Q: The target is a type II bacterial toxin-antitoxin system ParE-like toxin domain-containing protein from Pseudomonadota.

Target sequence: MKPNYKPPFSRFVKKAHKPLQLAIEDAVEEICENPEIGEAKVGDLTGIWVYKFKFNRQEYLVAYRPPTPVETEQGAKVELLIIDFYQVGSHENFYDELKRYLRAEG

Starting nanobody, numbered sequentially along the chain: QVQLVESGGGLVRTGGSLRLSCAASGSVGRILYTKWYRQAPGLQREWIATIFFRGKKSYASSVEGRFTGSRENEETVYLYLNNLEPEDTAVYYCEVLHFRTGENYWGQGTQVTVSS

Co-folded model of the target and the binder:
């Protein structure tokens, strides 16, 4: 599957130091290979999944949207499907920031 | 400027083997994956393999068990084609995805011809 990076994700990665960038790249690879590796969210975050990883004893979260069942059925091949990456960051304020972004995106 | 060069194609007999190479030159940054495709005359381009930077791999069912991908280093990926059949005759392409930009790069292709 091909990643699509949303602005909050891209901004965080751009500001991160190289070692953290590499750890985030590893997380993106895991998700692109197996989108079900994260946890599906509910309520205000329905359709969003979150994958957790540790870097320097700190837990980081990656919020993403895999293809829907409809998109998968209409897609010609899995490698042509897109995963939207919304946000990456530490646990503090992660969900509040994510919810604000999703509401502004509409 | 990034350039991709596929090589290793050629003419082989049925049952033969080839090793294709996808080599990136220039500064590409961190690569997320290298994918292999093929296109026979008059047919659609077919995805055949994905090699992730960390070495995880997946294959199309048409080539699984016969084709094996491997990463040699940050710049070069190989595709080993074994037990080749005339139906494998095609131009083989690699695609490299740059992690941070999401931009992809394509090579020009290498011809594989399998004779009866």
């Amino acid at each position: 599957m091909k990643p699509n990076y949303k602005p909050p994700f891209s901004r965080f990665v751009k500001k991160a130091h190289k070692p953290l960038q590499l750890a985030i790249e590893d997380a993106v690879e895991e998700i692109c290979e197996n989108p079900e590796i994260g946890e599906a969210k509910v309520g205000d975050l329905t359709g969003i999944w979150v994958y957790k990883f540790k870097f320097n004893r700190q837990e980081y979260l990656v919020a993403y949207r895999p293809p829907t069942p409809v998109e998968t059925e209409q897609g010609a091949k899995v490698e042509l499907l897109i995963i939207d990456f919304y946000q990456v960051g530490s646990h503090e304020n992660f969900y509040d920031e994510l919810k604000r972004y999703l509401r502004a995106e509409g | 400027q990034v350039q991709l060069v596929e090589s290793g194609g050629g003419l082989v007999r049925t049952g033969g083997s080839l090793r294709l190479s996808c080599a990136a030159s220039g500064s590409v940054g961190r690569i997320l994956y290298t994918k292999w495709y093929r296109q026979a005359p008059g047919l659609q381009r077919e995805w055949i393999a994905t090699i992730f930077f960390r070495g995880k791999k997946s294959y199309a069912s048409s080539v699984e068990g016969r084709f094996t991908g491997s990463r040699e280093n940050e710049e070069t990926v190989y595709l080993y084609l074994n037990n080749l059949e005339p139906e494998d005759t095609a131009v083989y392409y690699c695609e490299v995805l740059h992690f941070r930009t999401g931009e992809n790069y394509w090579g020009q292709g290498t011809q594989v011809t399998v004779s009866s």

A: All structures and outcomes here are computed predictions, and real binding may differ.

Q: The first mutant changes the binder's phenylalanine 52 to aspartate. This CDR2 ring rests against the target's Glu29, Cys32 and Glu33. Is the mutation predicted to be beneficial, detrimental or neutral?

A: Strongly detrimental. The mutant has no reliable pose. Aspartate probably loses the ring's packing while bringing a negative charge close to the target's glutamates.

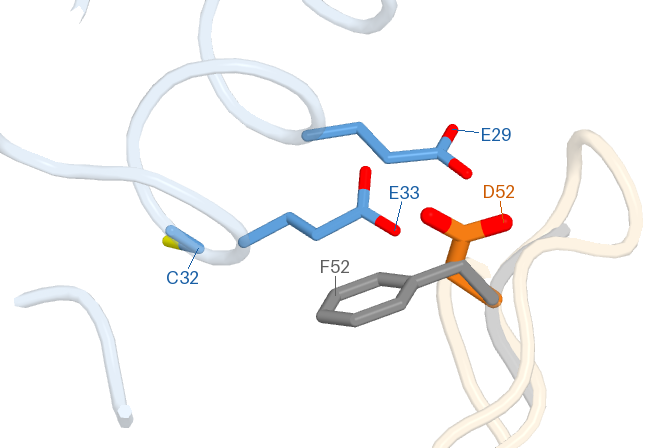
Phenylalanine 52 to aspartate, laid onto the earlier pose near Glu29, Cys32 and Glu33, with the old side chain gray, the new one orange and target residues blue. Dashes in these pictures mark polar contacts in a single prediction; the text goes by what most predictions agree on, which may be fewer bonds.

Q: Leu97 in CDR3 lies against the target's Lys2 and Pro3. If we change leucine 97 to methionine, does the predicted hold differ?

A: Yes, it weakens, and the binder's placement becomes uncertain. Methionine is also hydrophobic, so leucine's branched, less flexible shape may be what suits this strand.

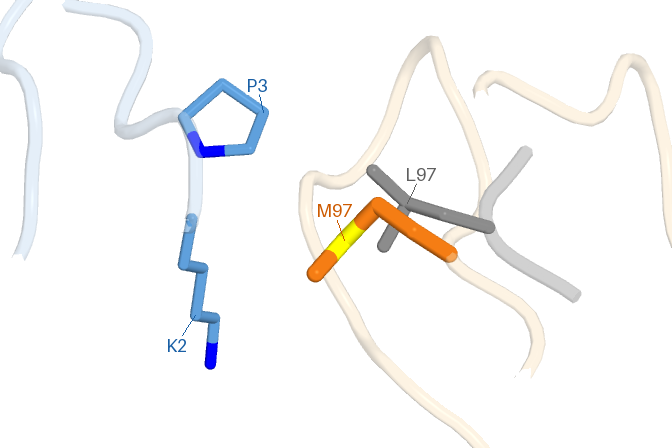
Leucine 97 to methionine, beside the target's Lys2 and Pro3.

Q: Next come phenylalanine 53 to arginine and glycine 102 to alanine, together. Phe53 only grazes the target's Glu29, and Gly102 its Lys2 and Tyr5. Does predicted binding match, exceed or fall short of the starting design's?

A: It exceeds it, and both mutations are carried forward. Arg53 forms salt bridges with the target's Asp26 and Glu29, plus a backbone hydrogen bond to Glu29. Ala102 packs against Tyr5, while the binder's Leu32 loses touch with the target's Val28. Added charge pairing and added packing could each help, and this mutant cannot separate them.

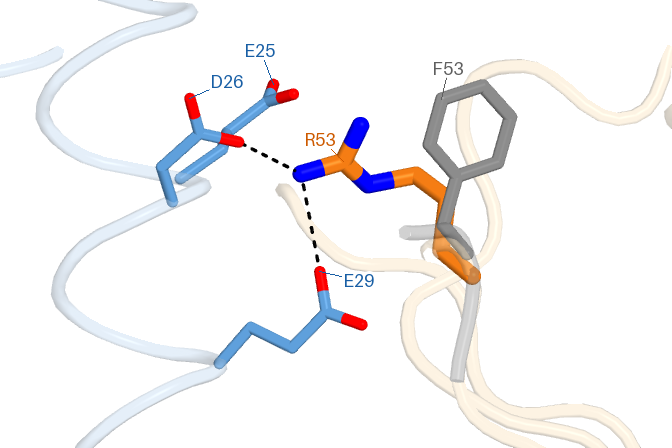
Phenylalanine 53 to arginine, with the target's Glu25, Asp26 and Glu29.

Q: Phe99 in CDR3 sits against the target's Glu25 and Val28, and its backbone hydrogen-bonds to Tyr5. Does changing phenylalanine 99 to histidine reduce predicted binding?

A: Yes, it falls below the best design so far. Histidine keeps those contacts and adds a hydrogen bond to Glu25's backbone. Other hydrogen bonds appear, but the binder's Arg54 and Lys56 lose salt bridges to the target's Asp26 and Glu33. A polar ring may also be a poorer neighbor for Val28.

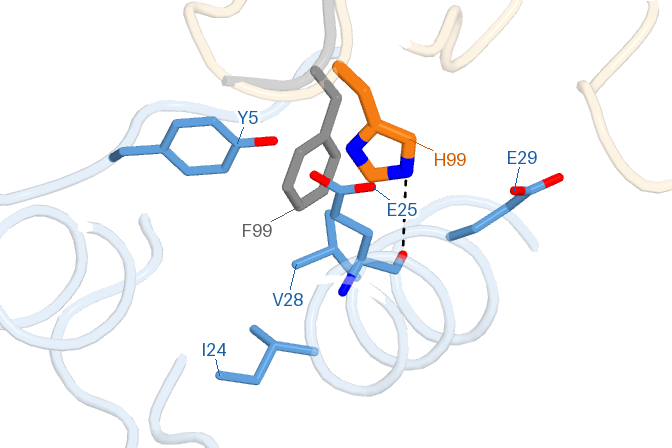
Phenylalanine 99 to histidine, among the target's Tyr5, Ile24, Glu25, Val28 and Glu29.

Q: Leu32 in CDR1 contacts the target's Pro3 and Glu29. Which label fits the prediction for leucine 32 to valine: beneficial, detrimental or neutral?

A: Detrimental, by a wide margin, with no dependable pose. Valine is shorter and branches nearer the backbone, so it may fail to fill the space between those residues.

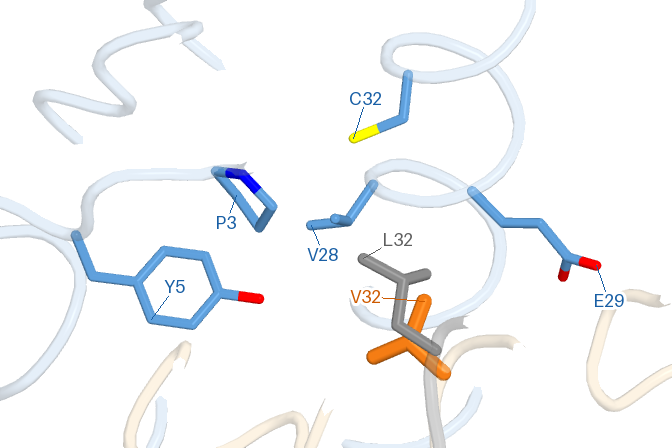
Leucine 32 to valine, near the target's Pro3, Tyr5, Val28, Glu29 and Cys32.

Q: Asn104 in CDR3 just brushes the target's Lys2. With asparagine 104 to histidine, is the binder expected to hold on any differently?

A: Yes, it is expected to hold far less well, and no convincing complex emerges. So light a contact does not explain this, though a bulkier ring might disturb the loop.

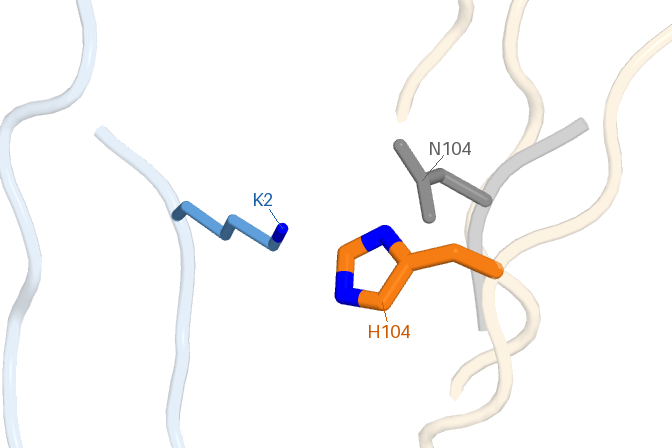
Asparagine 104 to histidine, beside the target's Lys2.

Q: Tyr33 in CDR1 makes only glancing contact with the target's Met1, Lys2 and Pro3. How does tyrosine 33 to aspartate compare with the best design so far?

A: Its predicted binding falls far short, and its pose is unreliable. The ring may support the binder's own loops, a role that its target contacts would not reveal.

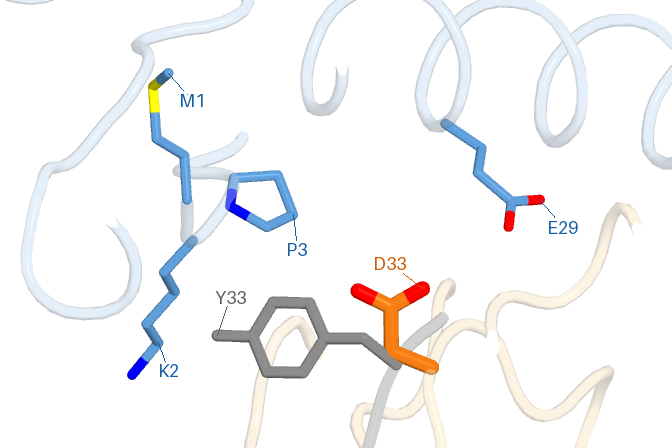
Tyrosine 33 to aspartate, with the target's Met1, Lys2, Pro3 and Glu29.

Q: Another mutant combines arginine 54 to lysine with phenylalanine 99 to lysine. Arg54 forms salt bridges with the target's Asp26 and Glu30, packs against Asp26 and Glu29, and hydrogen-bonds to Glu29 through its backbone. Phe99 still meets Tyr5, Glu25 and Val28. Does the pair reduce predicted binding?

A: Yes, sharply, leaving no trustworthy pose. Lysine at 54 keeps the charge but lacks arginine's broad hydrogen-bonding group, while lysine at 99 puts a charge near the target's hydrophobic Val28. Either could be responsible.

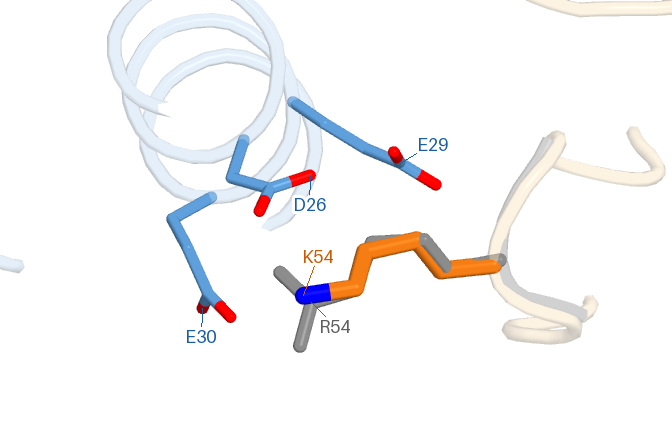
Arginine 54 to lysine, laid onto the earlier pose beside the target's Asp26, Glu29 and Glu30.

Q: What about phenylalanine 99 to leucine, at that same site by the target's Tyr5, Glu25 and Val28? Is it beneficial, detrimental or neutral?

A: It is predicted to be strongly beneficial and joins the best design so far. Leu99 keeps the earlier contacts and also packs against the target's Glu29. The pose shifts: the binder's Arg30 gains a salt bridge to Asp26 and a hydrogen bond to Leu22's backbone, while its Phe52 leaves Glu29. A compact hydrophobic side chain probably lets the binder settle better against this helix.

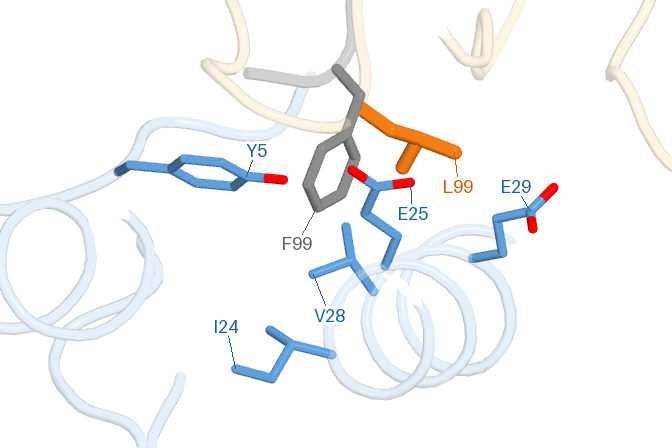
Phenylalanine 99 to leucine, among the target's Tyr5, Ile24, Glu25, Val28 and Glu29.

Q: Suppose we now change leucine 99 to aspartate and asparagine 104 to tyrosine. Leu99 has the contacts just described, and Asn104 still skims the target's Lys2. Does the modelled hold change?

A: Yes, it becomes much weaker, and the binder cannot be placed with confidence. Aspartate would face the target's Glu25 and Glu29, inviting repulsion, and tyrosine adds bulk where histidine fared badly. The effects cannot be told apart.

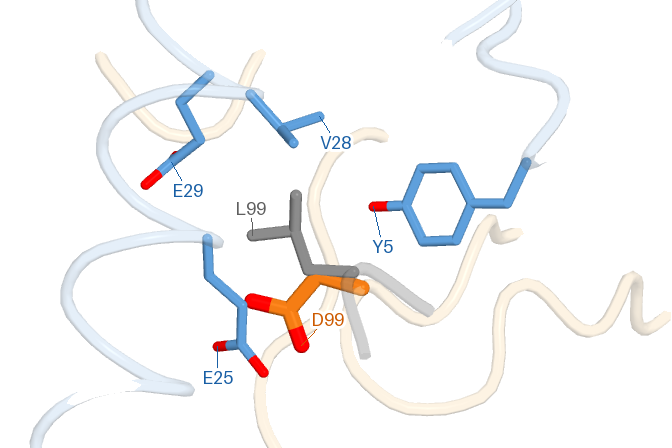
Leucine 99 to aspartate, laid onto the earlier pose near the target's Tyr5, Glu25, Val28 and Glu29.

Q: Take arginine 54 to serine with arginine 100 to tyrosine. Arg54 lies against the target's Glu29 and Glu30, forming a salt bridge with Glu30. Arg100 lies against Gln21 and Glu25, with a hydrogen bond to the former and a salt bridge to the latter. Does predicted binding match, exceed or fall short of the best design so far?

A: It falls far short. Ser54 hydrogen-bonds to the target's Glu29, and Tyr100 hydrogen-bonds to Glu25 and packs against Val13. The pose moves, costing the binder's Arg30 its bonds to Leu22 and Asp26, and Leu99 its contact with Val28. Neutral hydrogen bonds seem a poor substitute for salt bridges here, though neither mutation is tested alone.

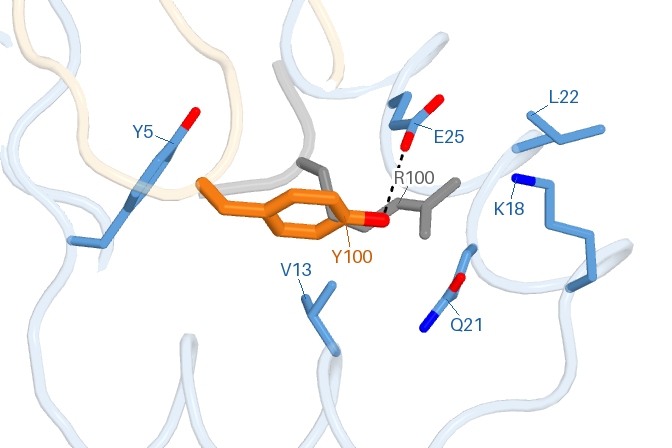
Arginine 100 to tyrosine, with the target's Tyr5, Val13, Lys18, Gln21, Leu22 and Glu25.

Q: In the best design so far, Tyr33 rests against the target's Lys2. Does tyrosine 33 to asparagine reduce predicted binding?

A: Yes, greatly, and no credible pose remains. Since neutral asparagine fares badly just as aspartate does, losing the ring is a likelier cause than adding charge.

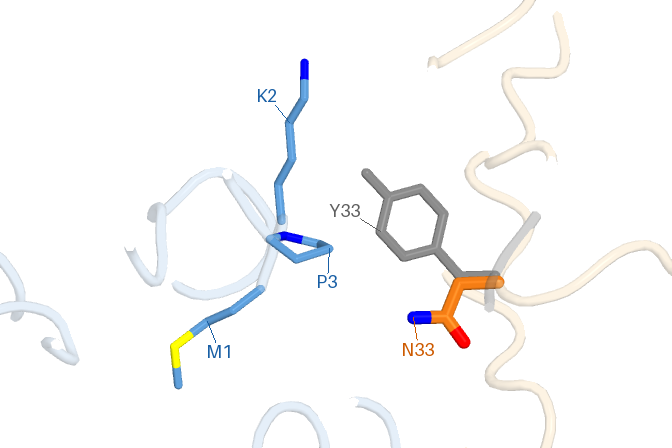
Tyrosine 33 to asparagine, laid onto the earlier pose by the target's Met1, Lys2 and Pro3.

Q: Arg30 in CDR1 forms salt bridges with the target's Glu25 and Asp26 and hydrogen-bonds to Leu22's backbone. Is arginine 30 to histidine predicted to be beneficial, detrimental or neutral?

A: Detrimental. His30 only grazes Glu25, and new contacts from the binder's Phe52 and Lys56 to the target's Glu33 do not compensate. Histidine, shorter and mostly uncharged, probably cannot reach and pair with these acids.

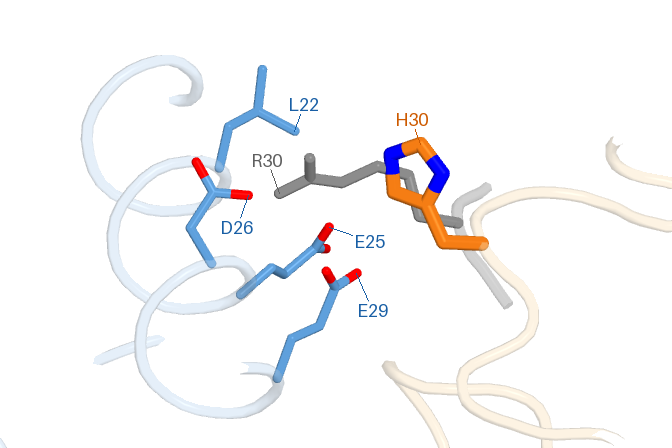
Arginine 30 to histidine, near the target's Leu22, Glu25, Asp26 and Glu29.

Q: Leu32 still sits against the target's Pro3 and Glu29. With leucine 32 to tyrosine, is the binder expected to hold on differently?

A: Yes, it is expected to hold better, so the mutation is kept. Tyr32 touches the same residues, so no new partner explains the gain. Aromatic rings often pack well against proline, and the valine result also suggests that this space favors a larger side chain.

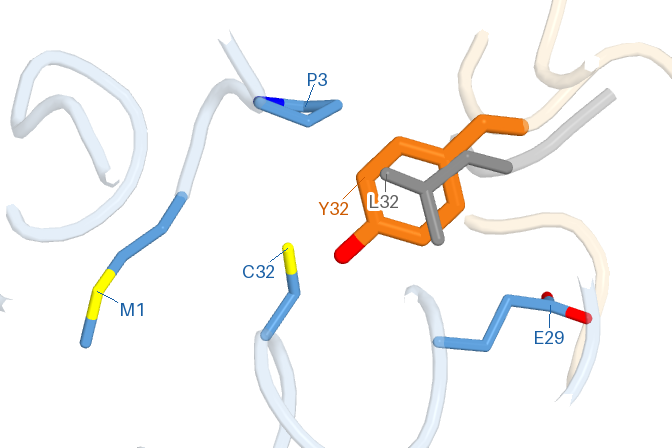
Leucine 32 to tyrosine, with the target's Met1, Pro3, Glu29 and Cys32.

Q: Asn104 remains at the fringe of the target's Lys2. Does asparagine 104 to serine match, exceed or fall short of the best design so far?

A: It roughly matches it in predicted binding, and asparagine stays. Serine makes the same faint contact, and the binder's Arg30 gains packing against the target's Leu22. This position seems to accept small polar residues more readily than rings.

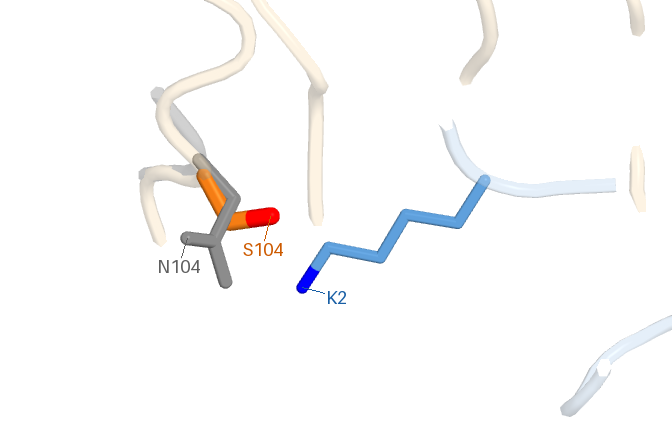
Asparagine 104 to serine, beside the target's Lys2.

Q: Arg53 has a salt bridge to the target's Glu29. Does arginine 53 to serine reduce predicted binding?

A: Yes, by a lot. Ser53 hydrogen-bonds to Glu29, and the binder's Arg30 gains a salt bridge there, but neither makes up the loss. Arginine's charge and reach at 53 appear important, although this does not tell us what Ala102 contributes.

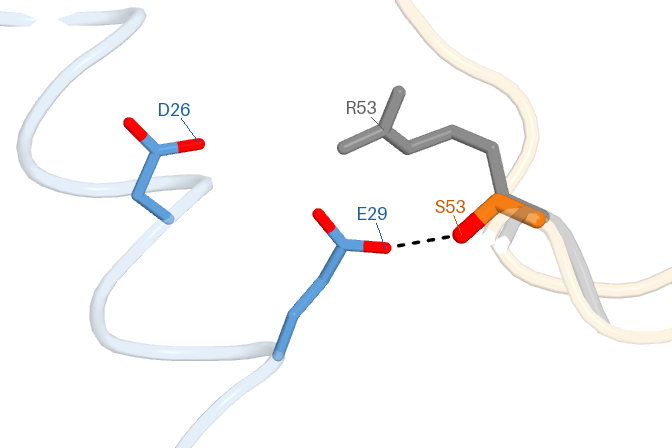
Arginine 53 to serine, with the target's Asp26 and Glu29.

Q: Which design is best overall?

A: The one combining leucine 32 to tyrosine, phenylalanine 53 to arginine, phenylalanine 99 to leucine and glycine 102 to alanine. Its predicted binding is far better than the start's, and its interface is modelled with confidence.

Final sequence: QVQLVESGGGLVRTGGSLRLSCAASGSVGRIYYTKWYRQAPGLQREWIATIFRRGKKSYASSVEGRFTGSRENEETVYLYLNNLEPEDTAVYYCEVLHLRTAENYWGQGTQVTVSS

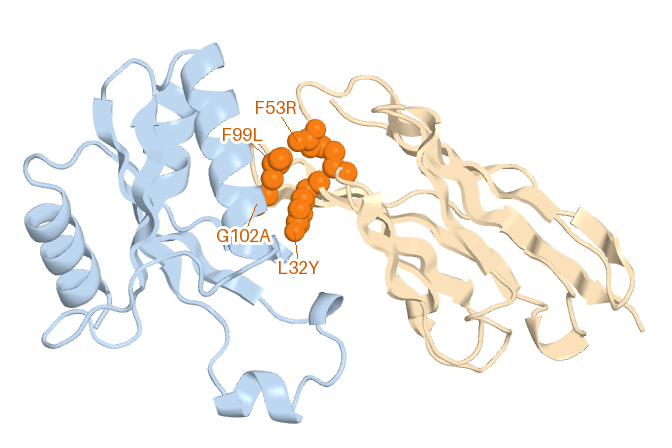
The whole final complex, with the target pale blue, the binder pale orange and the side chains that differ from the start as orange spheres.

Q: What does this target want from a binder?

A: The predictions favor arginines facing its acidic helix. The binder's Arg30 pairs with the target's Glu25 and Asp26, Arg53 with Glu29, Arg54 with Glu29, Glu30 and Glu33, and Arg100 with Glu25. The evidence is clearest at 30 and 53, which are each mutated alone.

They also favor well-fitted packing on that helix and the neighboring strand: Tyr32 against the target's Pro3 and Glu29, Leu97 against Lys2 and Pro3, and Ala102 against Pro3 and Tyr5. Leu99 lies against Glu25, Val28 and Glu29, with its backbone bonded to Tyr5. In the binder's framework, Lys35 and Trp47 meet the target's Glu79, though neither is varied.

The predictions argue against trading the arginines for shorter residues, shrinking position 32, putting methionine at 97, or placing polar or charged side chains at 99. They also favor keeping the rings at 33 and 52 and a small polar residue at 104, even though these positions are not among the final design's main contacts.